A nanobody against methyltransferase type 11

A lone cysteine, flanked by aspartates in an acidic loop, was the most distinctive residue of this site on methyltransferase type 11. Beside the loop, strands offered a mix of hydrophobic and charged side chains. The binder was a nanobody of 126 residues. All the structures here were modelled, and every effect on binding came from a calculation rather than an experiment.

Target sequence, possibly one domain of the protein: MVEIFKTDISTEKEAKKVKRKLENLFPDYKINFDLEDCDNILRLENNYIDISLVISVLTEHKIEWLGD

Starting nanobody: QVQLQESGGGLVMTGGSLRLSCAVSGRTDDNYNDAWFRQAPGKEREFVSGMKVKYGLTYSADSVKDRFTISRDKTKNTVYLQMNSLKPEDTAVYYCAAGRNVPFDYSRPVDAYKYWGQGTQVTVSS

Folding the sequences together gives this model.
Amino acid sequence: MVEIFKTDISTEKEAKKVKRKLENLFPDYKINFDLEDCDNILRLENNYIDISLVISVLTEHKIEWLGD
Amino acid sequence: QVQLQESGGGLVMTGGSLRLSCAVSGRTDDNYNDAWFRQAPGKEREFVSGMKVKYGLTYSADSVKDRFTISRDKTKNTVYLQMNSLKPEDTAVYYCAAGRNVPFDYSRPVDAYKYWGQGTQVTVSS
């Protein structure tokens, strides 16, 4: 499954920090940022993705899940 | 240049269904927001449904979200609007539109969309 988030993470430096944090917490997730998109997209891919947990570990940022 | 052409409009009875098509050409990447707007006589053009193409994310106006569905066929470069449970108040000219890098939360403003089709008439009778 693939889940898409809008974020306030707008720099490569901050995106790399957050990606590393998420990789440590969710080692099986494929994690990518698209900072060319004006919504500063965070893309997660795995068989299962815990949306609530992802949001809860990124409390330093404004993260909006763009799923149903 | 990006070009949009609507088709599939017509006359339909209340409670009926129609599927609108928007053929898209001249596009070299998927960094677009595609949308359907409609304009009834004497009213301003209003947002109906939209899509962030790169991610397949969709969004619809509250008045139609349980009746209308936007979709895309990537192989045909065609955007669809499936309209079900049609009501007389859905009578309008329907336009497809496209804009680059439109914010998901702000996909409704008409001026965010640079490219427009010529429109297709949908008439819903009693």

Numbering runs sequentially along each chain, not by an antibody scheme. In the starting model, the binder's CDR2 paired Lys52 with target Asp37 and Asp39, and Lys54 with target Asp34, while Tyr55 and Leu57 covered a hydrophobic patch around target Ile4. From CDR3, Asn101 and Pro103 lay against the cysteine, Cys38, and Phe104 against target Leu66. Each round edited the best design so far, which I call the template.

Round 1 changed the binder's Val102 to Tyr, in CDR3, and the variant was predicted to bind worse. The valine had only grazed target Cys38 and Asp39, and with tyrosine there the nanobody could not be placed reliably. A large ring may not fit so near the loop, though without a trustworthy model that remained a guess. Valine stayed.

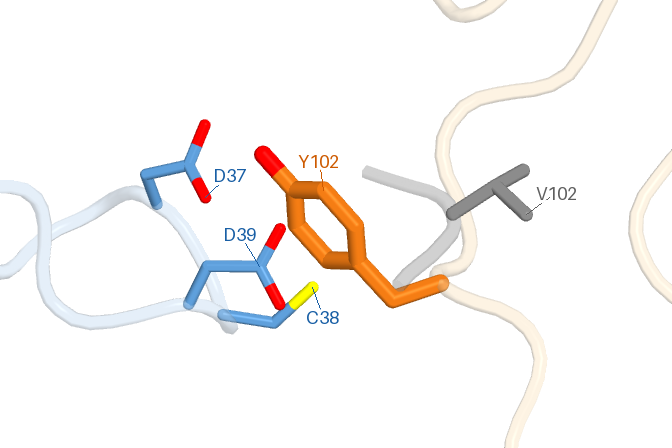
Val102 to Tyr, laid onto the template's pose near target Asp37, Cys38 and Asp39, with the old side chain gray, the new one orange and target residues blue. The close-ups each come from a single predicted structure, whose polar contacts are dashed; only those that persist from model to model count as bonds in the text.

Round 2 combined Asn31 to Arg, in CDR1, with Phe104 to Tyr, in CDR3, and the pair was predicted to bind far more tightly. Asn31 had made no lasting contact, whereas arginine formed salt bridges with target Asp34 and Glu36 and lay along the glutamate. Its long, positive side chain suited these neighbouring carboxylates. Tyr104 did what phenylalanine had done, resting on target Leu66 and hydrogen bonding through its backbone to Asp39. The new contacts pointed to the arginine, but this round alone could not divide the credit. Both edits entered the template.

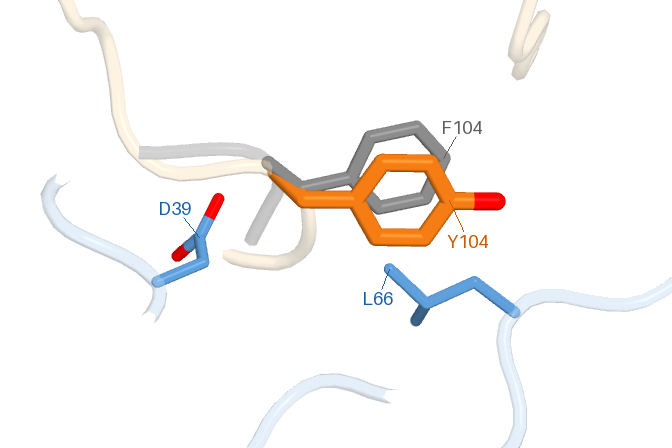
Phe104 to Tyr, with target Asp39 and Leu66.

In round 3, Pro109 to Arg, further along CDR3, was predicted to boost binding. Neither residue touched the target consistently, and elsewhere the binder's Leu57 lost its contact with target Ile4, so the contacts did not explain the gain. Extra positive charge facing an acidic site, or a freer loop backbone, might have contributed. Arg109 was carried forward.

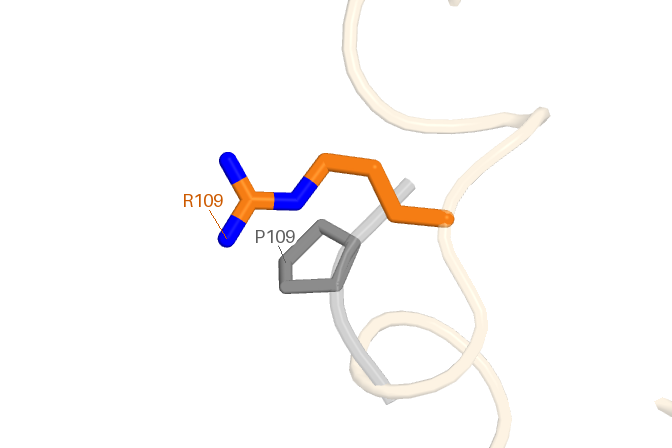
Pro109 to Arg, with no target residue close enough to draw.

Round 4 took Tyr55 to Met, in CDR2, and was predicted to destabilize the complex greatly. The tyrosine had lain across target Ile4, Ile41 and Arg43 and hydrogen bonded to Asp34. In the variant the nanobody adopted a different pose, with methionine against target Asp37 and Cys38. A flexible chain apparently could not replace a broad, flat ring on the strands. The template kept its tyrosine.

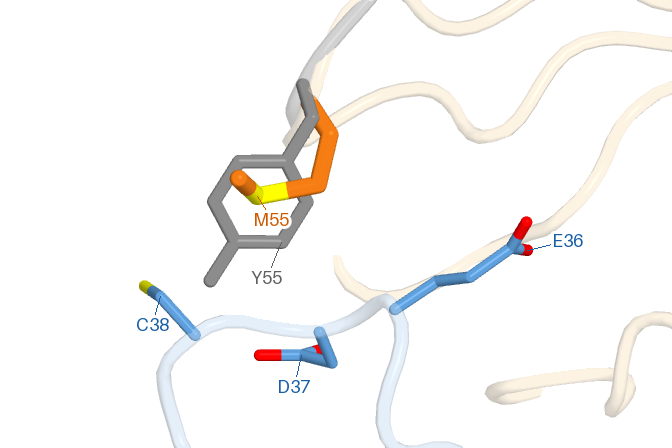
Tyr55 to Met, with the old binder laid onto the new pose, beside target Glu36, Asp37 and Cys38.

Round 5 changed Val102 to Gly, and this design was predicted to bind more weakly. Glycine brushed target Cys38 and Asp39 just as valine had, so the contacts offered no reason. Since both a larger and a smaller residue had fared worse, I inferred that the compact, branched valine might help shape CDR3. It was retained.

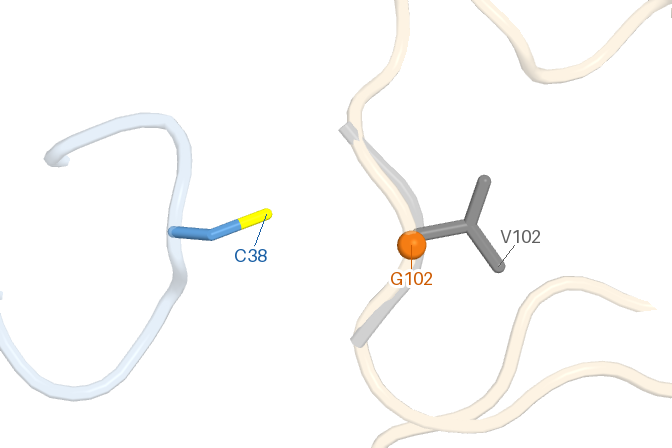
Val102 to Gly, next to target Cys38.

With Arg31 to Glu in round 6, the nanobody was predicted to bind far worse. The salt bridges to target Asp34 and Glu36 disappeared, and the new carboxylate sat close to Asp34 and Asp37. Attraction had presumably turned into repulsion, as one would expect on adding an acid to a cluster of acids. The edit was dropped.

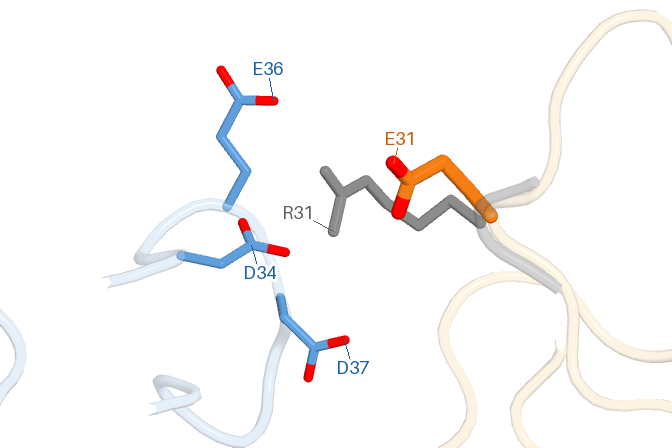
Arg31 to Glu, with target Asp34, Glu36 and Asp37.

Round 7, Lys52 to Trp in CDR2, was predicted to diminish binding sharply. The lysine had bridged to target Asp37 and Asp39 while leaning on Ile41. Tryptophan made contact with Asp37, Ile41 and Leu66, but had no charge to offer the aspartates. The added hydrophobic contact apparently did not make up for the lost ion pairing, and lysine remained.

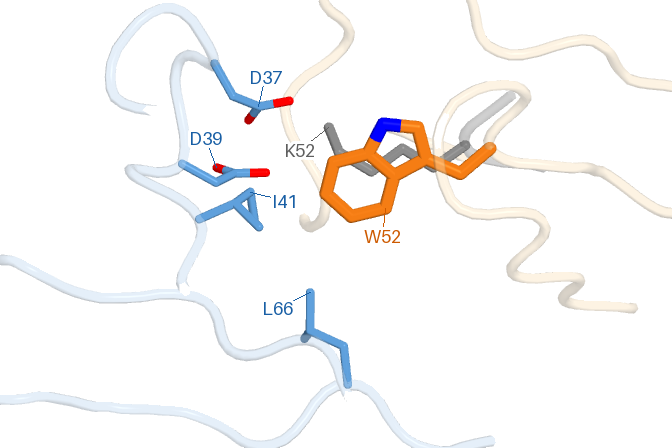
Lys52 to Trp, among target Asp37, Asp39, Ile41 and Leu66.

Round 8 tried Arg31 to His, which was predicted to bind worse. Histidine managed a hydrogen bond to target Glu36, but lost the salt bridges to that residue and Asp34. Being shorter and mostly uncharged at neutral pH, it probably supplied only part of what arginine had. The template was unchanged.

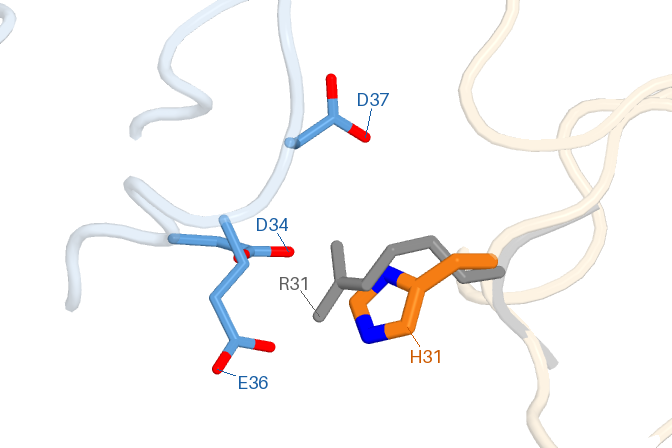
Arg31 to His, with target Asp34, Glu36 and Asp37.

In round 9, Arg31 to Asn restored the starting residue and was predicted to bind far more weakly. Without the arginine's pairing with target Asp34 and Glu36, no dependable pose emerged. Because Tyr104 and Arg109 were still present, this isolated position 31 and suggested that the arginine had supplied much of the gain in round 2. It stayed in the template.

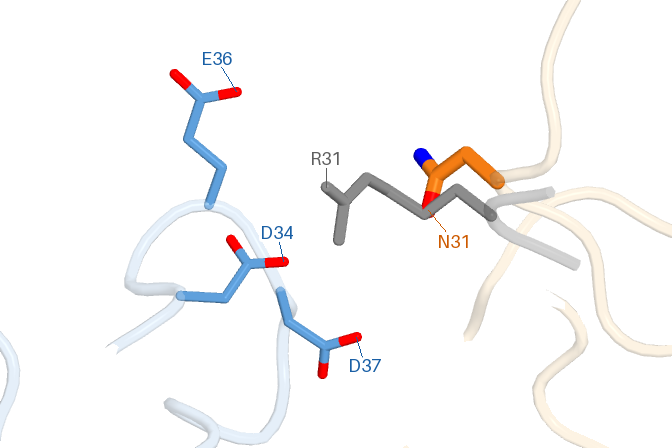
Arg31 to Asn, with target Asp34, Glu36 and Asp37.

Round 10 made Gly56 to Asp, in CDR2, and predicted binding was about the same. Neither residue held a contact with the target. The new acid was presumably too far from the target's carboxylates to matter, unlike the one tried at position 31. With nothing gained, glycine was kept.

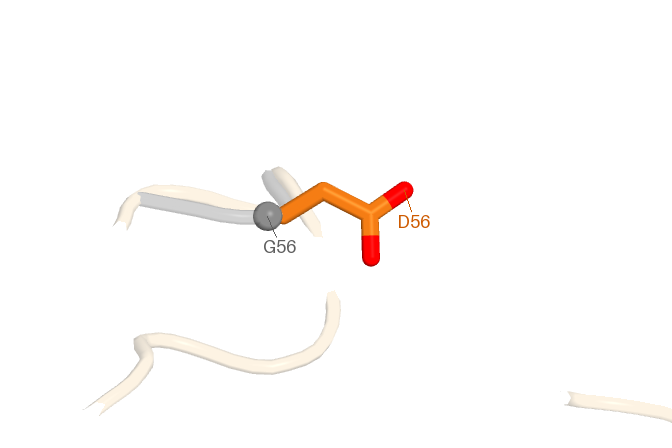
Gly56 to Asp, with no target residue near enough to show.

Round 11 paired Asn101 to Lys with Val102 to Phe, both in CDR3, and was predicted to destabilize the complex severely. Asn101 had hydrogen bonded to the backbone of target Glu36 and Cys38 and nestled against Asp37 and Cys38, while Val102 had only skimmed the loop. The variant could not be positioned with confidence. A long lysine may have been unable to replace the short amide, and the ring at 102 recalled round 1, but either edit could have been responsible. Neither was kept.

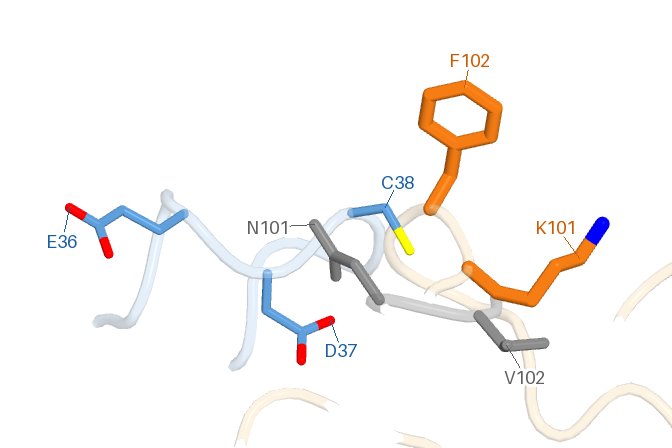
Asn101 to Lys and Val102 to Phe, laid onto the template's pose by target Glu36, Asp37 and Cys38.

In round 12, Tyr104 to Trp was predicted to stabilize the complex. Tryptophan preserved the backbone hydrogen bond to target Asp39 and the packing against Leu66, while the binder's Lys52 lost its salt bridge to Asp39. No new partner accounted for the gain, although the larger indole may have covered the leucine more fully. This variant became the template.

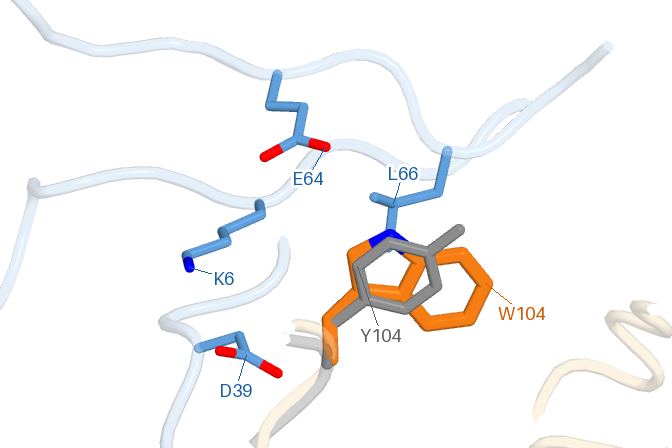
Tyr104 to Trp, with target Lys6, Asp39, Glu64 and Leu66.

Round 13 changed Tyr55 to Phe and left predicted binding essentially unchanged. Removing the hydroxyl cost the hydrogen bond to target Asp34, but the ring still lay on Ile4, Ile41 and Arg43, and now against Asp34 as well. Set beside the methionine of round 4, this suggested that the aromatic ring mattered and the hydroxyl was dispensable. The template retained tyrosine.

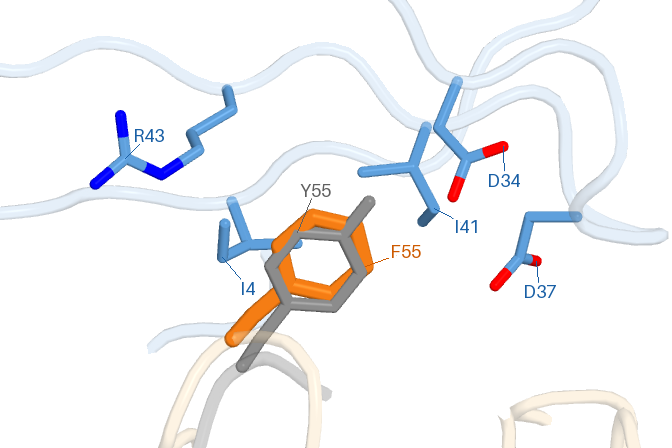
Tyr55 to Phe, with target Ile4, Asp34, Ile41 and Arg43.

Round 14 combined Tyr32 to Trp, in CDR1, with Tyr55 to Phe, and the design was predicted to bind about as well as the template. Phe55 made the same contacts as in the previous round, and position 32 did not engage the target with either ring. Although it neighboured Arg31, it seemed to contribute little directly. Neither edit was adopted.

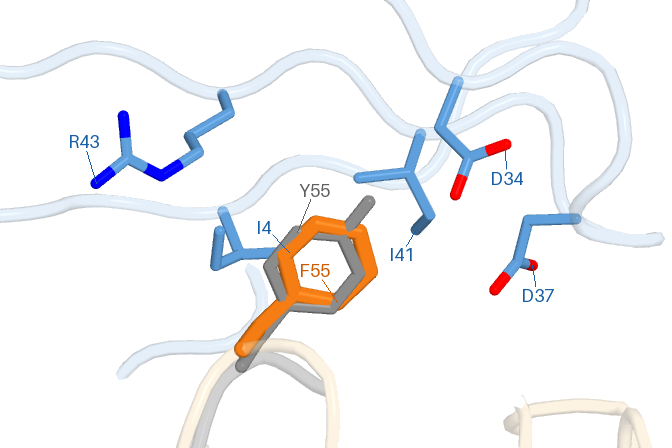
Tyr55 to Phe, with target Ile4, Asp34, Asp37, Ile41 and Arg43.

Round 15 brought Lys52 to Glu together with Asp105 to Gly, in CDR3, and was predicted to bind far worse. Lys52 had paired with target Asp37 and touched Ile41. Asp105 had formed a salt bridge with target Lys6, though it also sat near the like charge of Glu64. The variant gave no reliable model of the complex. A glutamate facing Asp37 was a plausible culprit, but its effect could not be separated from the loss of Asp105. Both edits were discarded.

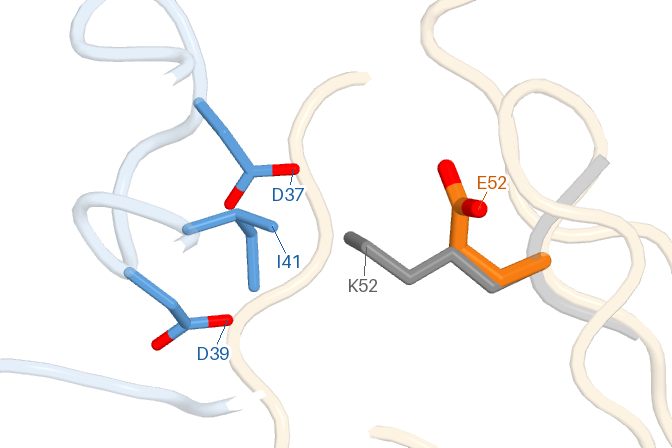
Lys52 to Glu, laid onto the template's pose near target Asp37, Asp39 and Ile41.

In round 16, Arg31 to Ser with Asn101 to Arg was predicted to diminish binding greatly. Serine lost hold of target Asp34 and Glu36. Arg101 merely grazed Cys38, without the asparagine's hydrogen bonds to the loop backbone, and the binder's Tyr55 gained some packing against Asp34. The losses at 31 and 101 could not be weighed separately, but an arginine at 101 evidently did not substitute for the one at 31. The template stood.

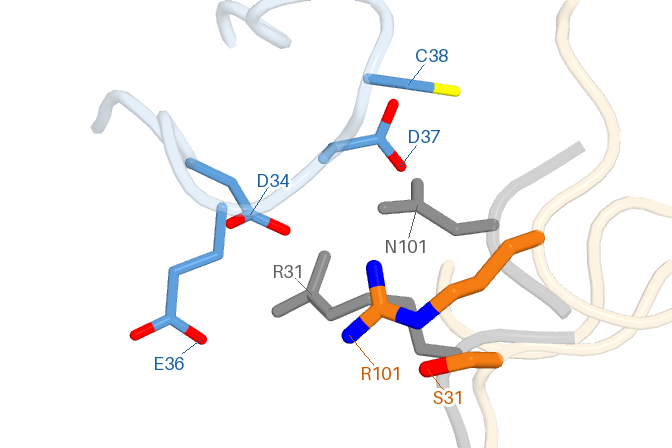
Asn101 to Arg and Arg31 to Ser, with target Asp34, Glu36, Asp37 and Cys38.

Round 17 took Lys52 to His, and the variant was predicted to bind much more weakly. Where lysine had paired with target Asp37 and leaned on Ile41, histidine yielded no convincing pose. As with tryptophan, the likely problem was the loss of a full positive charge on a long, flexible side chain. Lysine was kept.

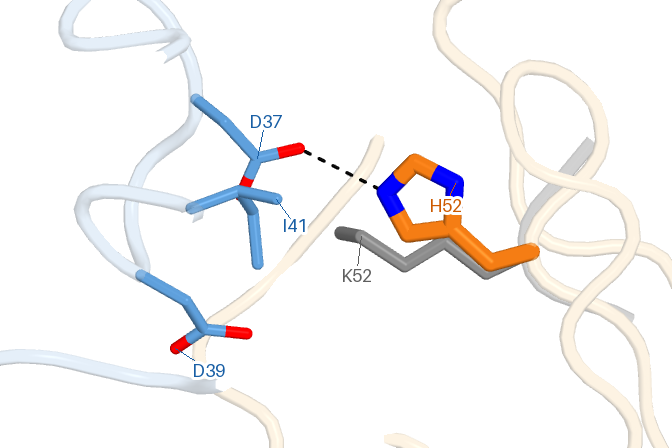
Lys52 to His, with target Asp37, Asp39 and Ile41.

The best design overall was the template from round 12, carrying Asn31 to Arg, Phe104 to Trp and Pro109 to Arg. It was predicted to bind far better than the starting nanobody, and its interface was modelled with confidence.

Final nanobody: QVQLQESGGGLVMTGGSLRLSCAVSGRTDDRYNDAWFRQAPGKEREFVSGMKVKYGLTYSADSVKDRFTISRDKTKNTVYLQMNSLKPEDTAVYYCAAGRNVPWDYSRRVDAYKYWGQGTQVTVSS

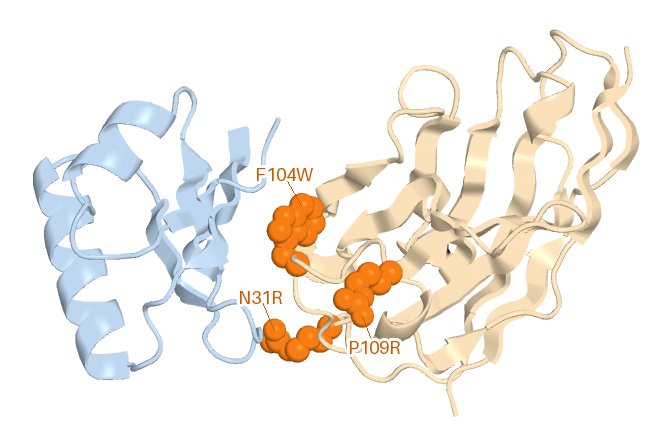
The whole final complex, with the target pale blue, the binder pale orange and the side chains that differ from the start as orange spheres.

Above all, the predictions favored long, positive side chains placed to meet the target's acids: the binder's Arg31 against Asp34 and Glu36, and Lys52 against Asp37. Lys54 also paired with target Asp34, but was never varied. On the hydrophobic surfaces they favored aromatic rings, with tyrosine or phenylalanine at binder position 55 over target Ile4, Ile41 and Arg43, and tryptophan at 104 on target Leu66.

Around target Cys38, the models favored keeping the binder's compact Asn101 and Val102, next to the untested Pro103. The asparagine's hydrogen bonds to the loop backbone, like Asp105's salt bridge to target Lys6, looked worth preserving, though both residues were only edited alongside another. Arg109 was favored without any direct contact, and the edits at 32 and 56 made little difference. What the predictions argued against was an acidic or neutral residue at 31, giving up the lysine at 52, losing the ring at 55, and putting a bulky aromatic or a glycine at 102.